# Nanobody interface review: a RidA family protein from Burkholderiales

This site asks a binder to satisfy several kinds of chemistry at once. The target, a RidA family protein from Burkholderiales, presents a strand and a helix flanked by loops, with basic side chains, hydroxyls and backbone groups lying among hydrophobic patches. A binder has to cover the nonpolar surface without leaving buried polar groups unpaired.

Target sequence: MNLTDNQLPFSKIRSTNGLVFLSGELPIPDAGPIPDGIAPQTNLTLERIDASLRTVGLSLADVVQVTVHLARAEDFAEFNATYRKHFQTPYPTRTTVVAQLLVPGARIEITVTAAARLETEAMSDAR

Starting nanobody (VHH): QLQLVESGGGLVQAGGSLRLSCTASGGADSMGWFRQGPGKEREFVASIIWGDGSKYYVDSVKGRFTISRDNAKNTLYLQMNSLKSEDTAVYYCAAIEGYYPSGPHHWGKGTRVTVSS

Predicted structure:
């Protein structure tokens, strides 16, 4: 294993038994600074999670469990209103807590687990 | 910075086969194939999660396409059999690395696949 060449000692994505696990995601854009405000940070973090899930044919619709670390308790209401726009019922399970985040300027970090769709024989409509 | 180089595209008759290759300049946590047909959104085709070997396919290619890898060469393959005109697209290799700001944004330049009747 080569830890000195840009590889950190954890995986961004792992899967087992039909579950897909992502590392915690932060509102770090491809270019420029972390967005100002909890709403744009929530949007960007969830958009980055969605992009990672799409690399394995999944999306936010497949998320079953969410852990949210907020830097400030006063951000909860605006975070929650923004978060709601990214999910449909039934909602994932969720834990939301306050924590000191390690990346300066980040007000949120989100970790998710998704369930991969299981192949079913002769089925074309799962309704 | 991780680089991805695709090859193997071309013109093929319906019912035919092609094999796409993608060589990565370094390790990735997941690699896969996307495609973009004329006037369409880019769509997921198939992927492998590298650490556990799990494979995922979009329903429209199951039974026809097989994704595989060669770990020693950092190379991902897509064997495409029983090709149909609707498989015509530019095929892109995509990868995500570990905890890196750019996440799943590593993309190749694409390789064109044209399926004629």
């Amino acid at each position: 294993m080569n830890l000195t060449d840009n590889q950190l000692p954890f995986s961004k994505i792992r899967s087992t038994n039909g579950l897909v696990f992502l590392s915690g995601e932060l509102p770090i854009p491809d270019a420029g600074p972390i967005p100002d405000g909890i709403a744009p940070q929530t949007n960007l973090t969830l958009e980055r999670i969605d992009a990672s899930l799409r690399t394995v044919g999944l999306s936010l619709a497949d998320v079953v469990q969410v852990t949210v670390h907020l830097a400030r308790a006063e951000d909860f209401a605006e975070f929650n209103a923004t978060y709601r726009k990214h999910f449909q019922t039934p909602y994932p399970t969720r834990t939301t807590v306050v924590a000191q985040l390690l990346v300066p300027g980040a007000r949120i970090e989100i970790t998710v687990t998704a369930a991969a769709r299981l192949e079913t024989e002769a089925m074309s409509d799962a309704r | 910075q991780l680089q991805l180089v695709e090859s193997g595209g071309g013109l093929v008759q319906a019912g035919g086969s092609l094999r796409l290759s993608c060589t990565a300049s370094g390790g990735a946590d997941s690699m896969g194939w996307f495609r973009q047909g004329p006037g369409k959104e880019r769509e997921f085709v198939a992927s492998i999660i590298w650490g556990d070997g799990s494979k995922y396919y979009v329903d429209s290619v199951k039974g026809r396409f097989t994704i595989s890898r060669d770990n020693a060469k950092n190379t991902l393959y897509l064997q495409m059999n029983s090709l149909k005109s609707e498989d015509t697209a530019v095929y892109y290799c995509a990868a995500i690395e570990g905890y890196y700001p750019s996440g799943p944004h590593h993309w190749g330049k694409g390789t064109r696949v044209t399926v004629s009747s």

Every structure and every effect on binding described here comes from computation, not experiment. Numbering is sequential along each chain and follows no antibody scheme. Residues belong to the binder unless marked as the target's, and each variant is made from and compared with the baseline, the best design so far.

## CDR1, CDR2 and their flanks

The first variant combines S47->K and Y56->W, on either side of CDR2, and is expected to reduce affinity sharply. In the baseline, S47 hydrogen-bonds to the backbone of target T55, while Y56 hydrogen-bonds to target S15 and rests against target V56 and A116. The variant has no reliable modelled pose. Both swaps trade a bonding hydroxyl for more bulk, and either could be responsible.

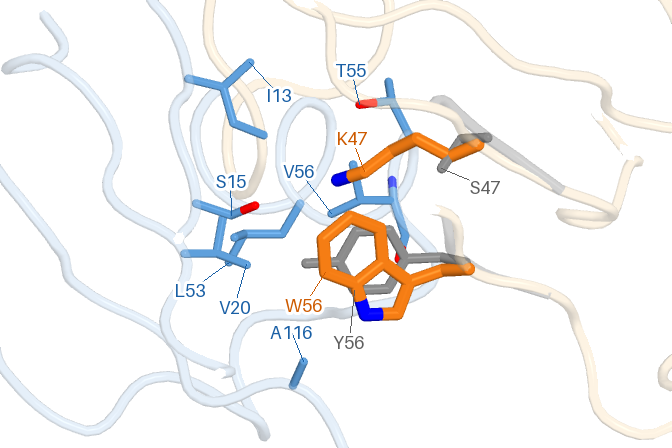
Y56->W and S47->K are overlaid on the baseline pose near target S15, T55 and V56, with old side chains gray, new ones orange and target residues blue. Each close-up shows one of several predicted models, with close polar atoms joined by dashes; a bond that most other predictions lack is treated as absent in the text.

I49->P, in CDR2, is also expected to reduce affinity greatly. I49 spans the target's strand and helix, touching target I13, R14 and V56, and with proline the binder cannot be placed confidently. Proline has less reach and no backbone NH, so it may disturb both the packing and the loop's shape.

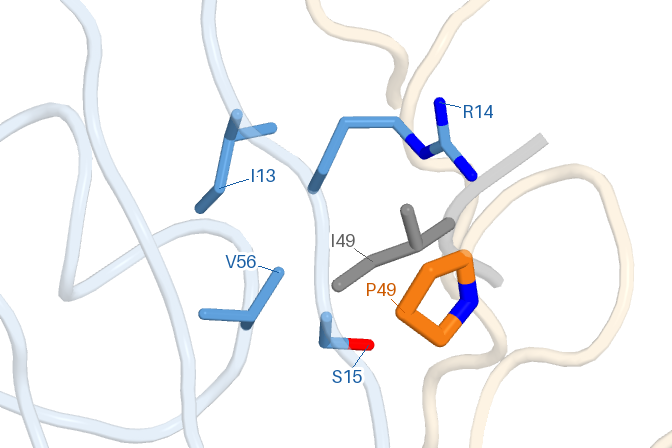
I49->P is shown with target I13, R14, S15 and V56.

In CDR1, D29->Y is expected to reduce affinity by a wide margin. D29 lies against target S11 and hydrogen-bonds to the backbone of target K12. No dependable pose emerges with tyrosine, which suggests that a large ring cannot stand in for a short polar group so near the target's main chain.

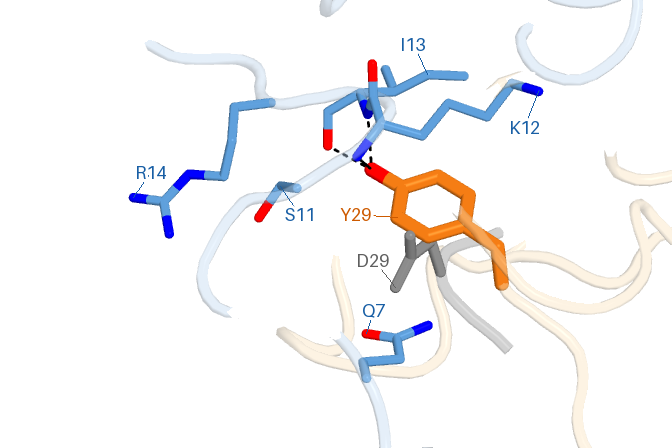
D29->Y appears beside target S11, K12 and I13.

The swap I49->S is expected to reduce affinity severely. The model no longer settles on a binding arrangement, and serine offers little nonpolar surface for target I13, R14 and V56. Together with the proline result, this points to a need for isoleucine's hydrophobic bulk and shape.

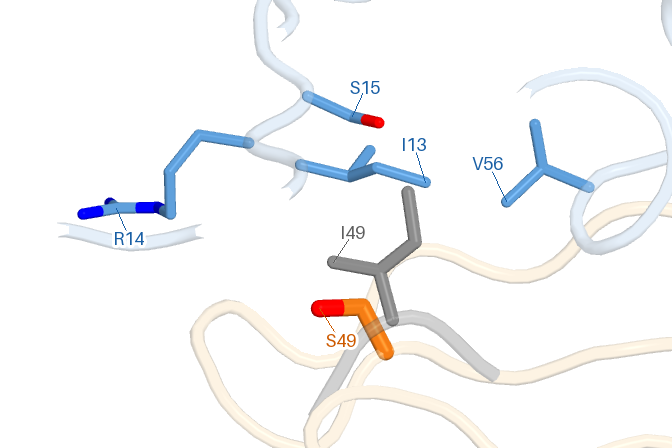
Target I13, R14, S15 and V56 are drawn around I49->S.

## CDR3 and the CDR2 region against the loops, helix and strand

Y99->G, in CDR3, is expected to enhance affinity greatly. Y99 leans on target L8, whereas glycine only grazes target D5, N6 and F10. Neighbouring Y100 gains packing against target V103, although S54 loses its hydrogen bond to target S15. Removing the ring plausibly gives the loop room or flexibility to seat Y100. This variant becomes the baseline.

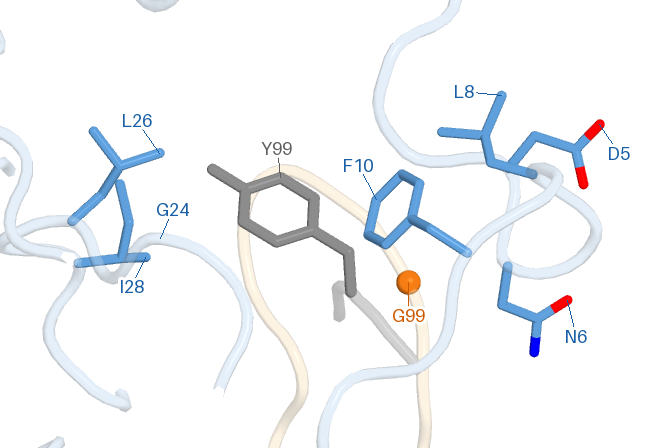
Y99->G is shown among target D5, N6, L8 and F10.

Pairing G99->Y with Y100->F is expected to reduce affinity. Baseline Y100 contacts target L3, L8, F10, L26 and V103, and its backbone hydrogen-bonds to that of target T4. F100 keeps only target L8, F10 and V103, while Y99 meets target N6. The previous variant already argues against Y99, so the loss cannot simply be assigned to the missing hydroxyl at position 100.

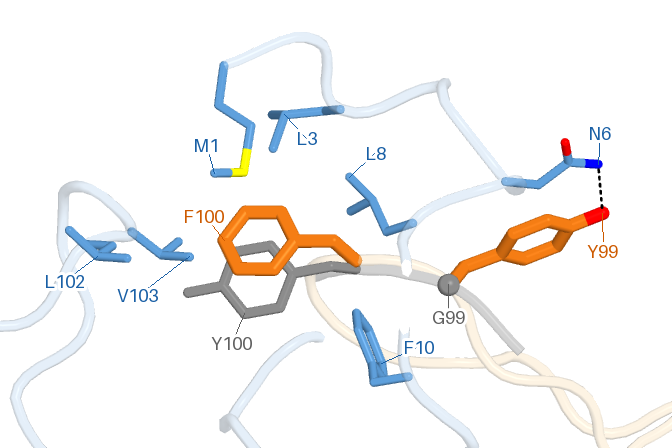
G99->Y and Y100->F appear with target N6, L8, F10 and V103.

Just before CDR2, S47->F is expected to reduce affinity steeply. Phenylalanine cannot make serine's hydrogen bond to the backbone of target T55, and the complex has no trustworthy pose. As a lone swap, it supports the idea that large side chains fit poorly at this end of the target helix.

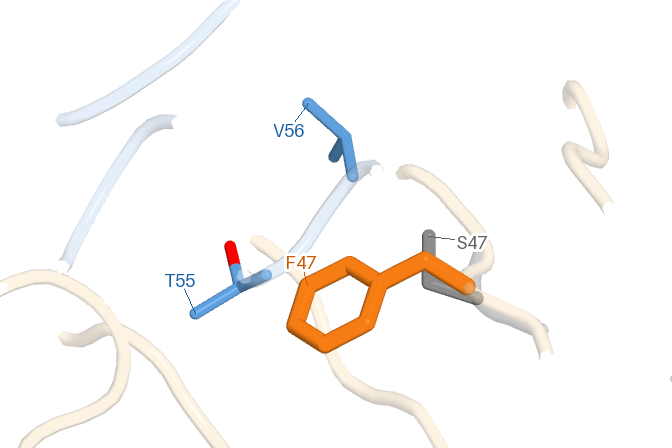
S47->F is overlaid on the baseline pose beside target T55 and V56.

Together, Y100->V and G103->L are expected to reduce affinity. Valine gives up the tyrosine's broad hydrophobic contact and merely brushes target N6, Q7 and F10. G103 lightly touches target K12 and R48, but leucine finds no lasting partner. The binder shifts, bringing G99 and P101 onto target F10 while breaking the hydrogen bonds from Y56 to target S15 and from S102 to target R48. The lost ring is a plausible cause, though neither swap is isolated.

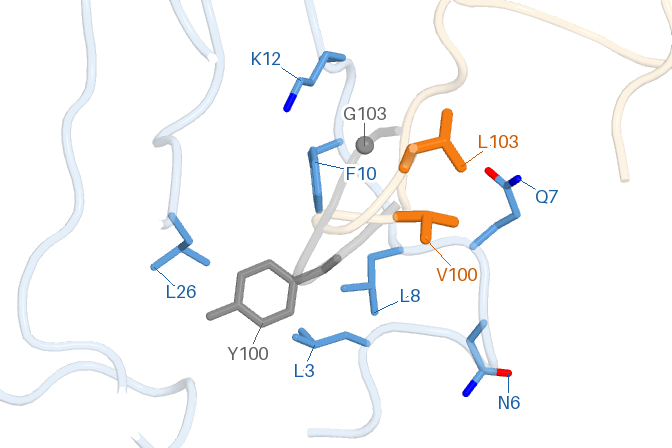
Y100->V and G103->L are drawn with target N6, Q7, F10 and K12.

A variant carrying G99->Y and G103->D is expected to reduce affinity heavily. The two glycines make only glancing contacts, and replacing both leaves the pose uncertain. Aspartate might seem suited to nearby target K12 and R48, but any attraction fails to rescue a loop containing Y99.

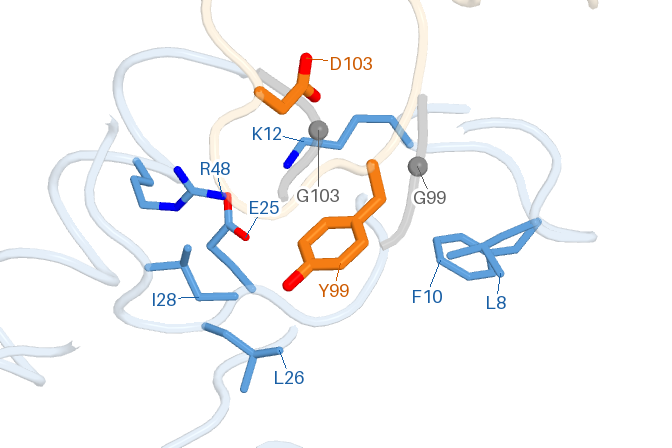
G99->Y and G103->D are shown near target L8, F10, K12 and R48.

Near the end of CDR3, H105->Y is expected to reduce affinity sharply. H105 sits against target A51 and S52 and hydrogen-bonds to the latter. Tyrosine retains these interactions, reaches target T55 and adds a bond to the backbone of target S52. The contacts do not explain the loss, a reminder that more of them need not mean a better design.

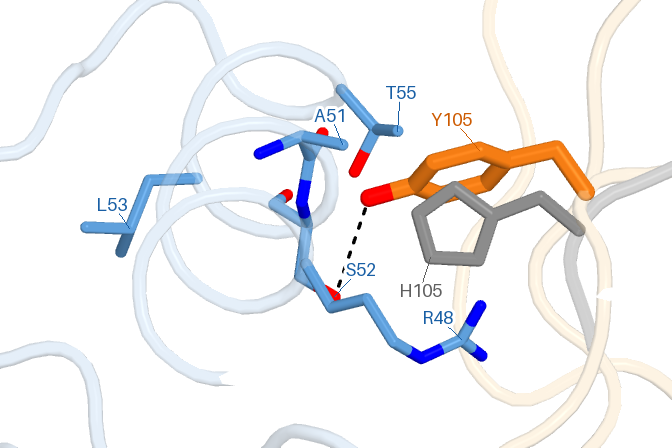
H105->Y appears alongside target A51, S52 and T55.

D52->E in CDR2, combined with Y100->F, is expected to reduce affinity. Glutamate preserves aspartate's salt bridge to target R14 and its hydrogen bond to the backbone of target S15, though I49 loses touch with that serine. F100 holds only target L8 and V103 and lacks the backbone bond to target T4. Both F100 variants thus cover less of the hydrophobic patch, but the longer acid may share the blame here.

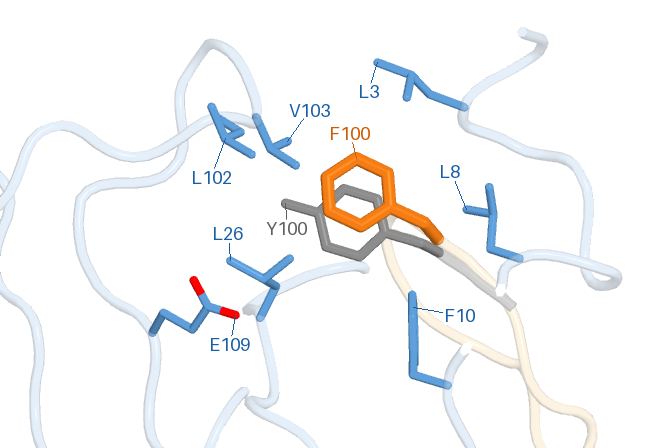
Y100->F is shown with target L3, L8, F10, L26 and V103.

The combination of S47->T and G103->S is expected to enhance affinity. Threonine keeps the hydrogen bond to the backbone of target T55 and adds contact with target V56, presumably through its extra methyl group. S103 settles against target K12, which glycine only skims, while S102 loses its contacts with target I28 and R48. Either small addition could supply the gain, and both pass into the baseline.

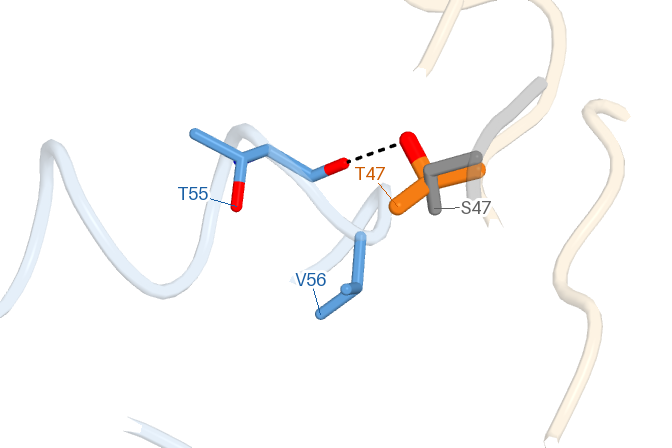
S47->T is drawn next to target T55 and V56.

## Side chains and turns across the three CDRs

In CDR1, S30->L is expected to leave affinity essentially unchanged. Leucine turns serine's faint contact with target I13 and T55 into steady packing, yet this brings no clear benefit. The baseline keeps S30.

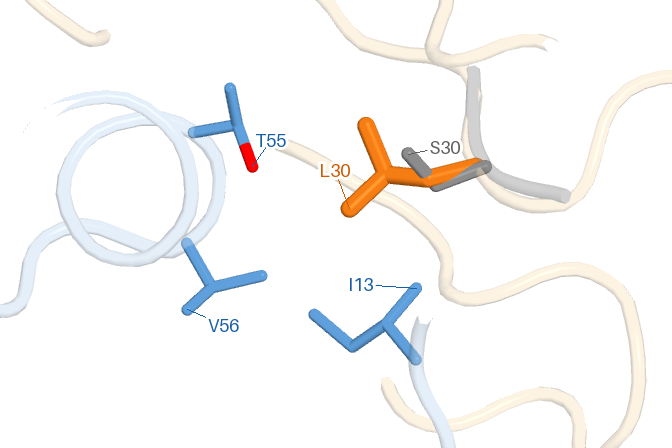
S30->L appears with target I13, T55 and V56.

P101->G, in the middle of CDR3, is expected to reduce affinity greatly. Proline rests on target V103 in this baseline, while glycine scarcely reaches target T4 and R48. The binder moves, separating Y56 from target V20 and S103 from target K12. Beyond its own contact, the rigid ring probably helps hold the loop in shape.

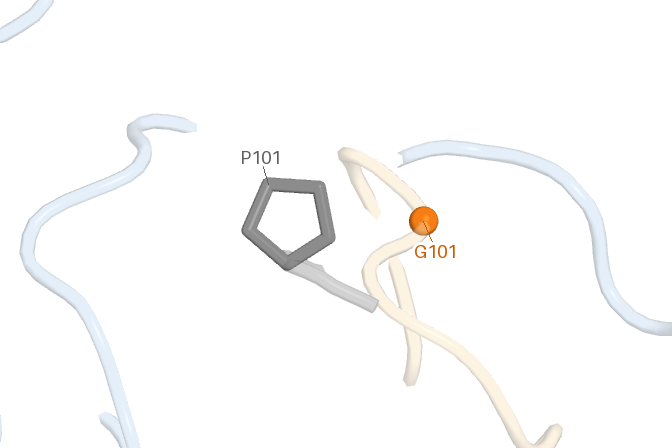
P101->G is shown with the baseline binder laid onto the variant's pose and no target residue close enough to draw.

The CDR1 swap D29->F is expected to reduce affinity severely. D29 now both touches target K12 and hydrogen-bonds to its backbone. Phenylalanine's side chain cannot form that bond and, like tyrosine, yields no credible pose.

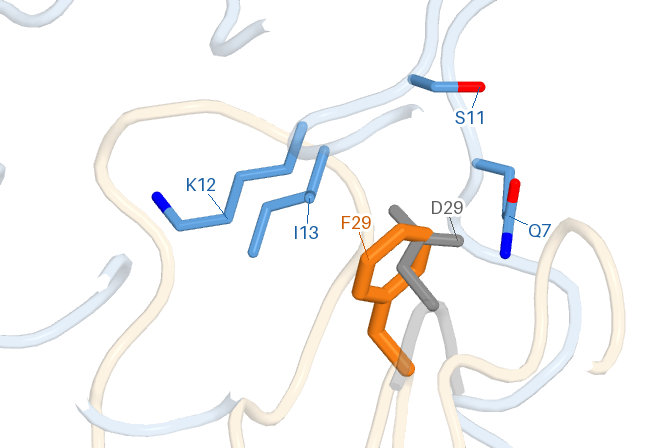
D29->F is drawn beside target Q7, S11, K12 and I13.

Within CDR2, S54->R is expected to reduce affinity by a large margin. S54 hydrogen-bonds to the backbone of target S15 in the current baseline, and the arginine variant cannot be positioned reliably. Crowding against the strand is one possible reason, and added positive charge near target R14 is another.

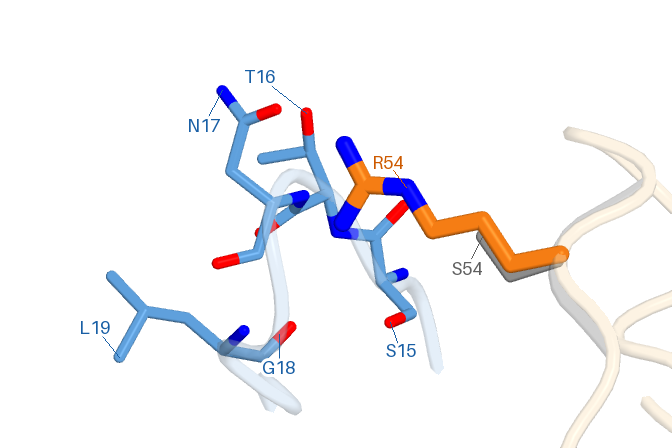
S54->R is overlaid on the baseline pose near target S15, T16 and N17.

P104->R, in CDR3, is expected to enhance affinity. Neither residue makes a persistent contact with the target, but the neighbours change: S102 regains its packing against target I28 and its hydrogen bond to target R48, and the S103 backbone also bonds to that arginine. The benefit appears indirect, perhaps because releasing proline's constraint lets the loop lie differently. R104 joins the baseline.

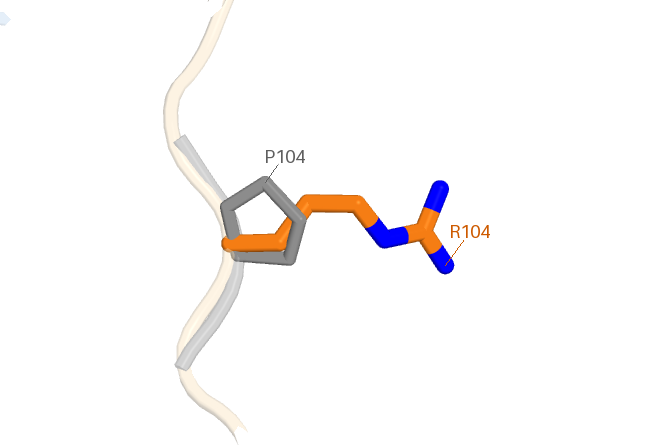
P104->R is shown with no target residue near enough to draw.

Back in CDR1, D29->I is expected to reduce affinity sharply. Isoleucine cannot reproduce aspartate's hydrogen bond to the backbone of target K12, and no convincing pose results. Since it is smaller than the two aromatics and fares similarly, losing the carboxylate is a likelier common cause than ring bulk.

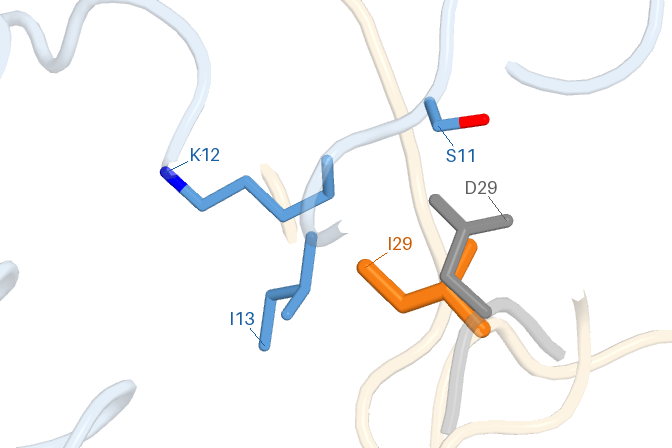
D29->I appears next to target S11, K12 and I13.

## The interface as a whole

The best design carries S47->T, Y99->G, G103->S and P104->R. Together these swaps are expected to enhance affinity greatly over the start, and the interface is predicted with confidence.

Final sequence: QLQLVESGGGLVQAGGSLRLSCTASGGADSMGWFRQGPGKEREFVATIIWGDGSKYYVDSVKGRFTISRDNAKNTLYLQMNSLKSEDTAVYYCAAIEGGYPSSRHHWGKGTRVTVSS

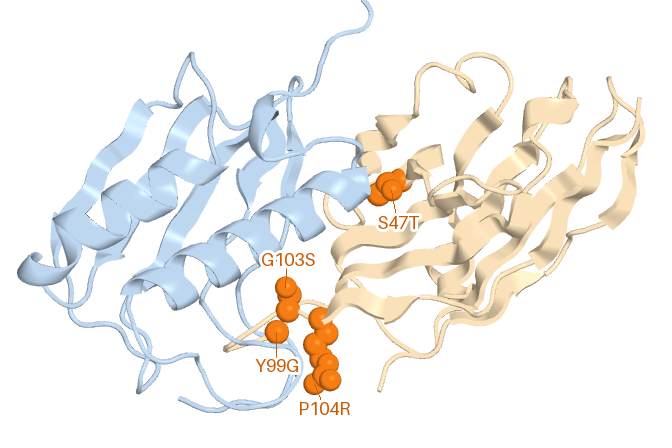
The final complex is shown with the target pale blue, the binder pale orange and the side chains that differ from the start as orange spheres.

Along the target's strand and the loop leading into it, the predictions favor short polar side chains: D29 at the backbone of target K12, D52 paired with target R14, and S54 at the backbone of target S15. Hydrophobic I49 links strand to helix, and Y56 supplies both a ring and a hydroxyl.

At the helix, they favor a small hydroxyl-bearing residue at position 47 and histidine over tyrosine at 105. F34, F44 and I96 gather around target T55, and D59 forms a salt bridge with target R117, though no variant tests these four.

In CDR3, the preferred pattern is glycine at 99, tyrosine at 100 against target L8 and F10, and proline at 101. Serines at 102 and 103 reach target R48, with arginine preferred to proline at 104.

The predictions argue against large side chains at 47, hydrophobic or aromatic replacements for D29, serine or proline at 49, arginine at 54, tyrosine at 99 and glycine at 101. Overall, they favor keeping the hydrogen bonds to the backbone of target K12, S15 and T55, and judging each CDR3 swap by its effect on the whole loop.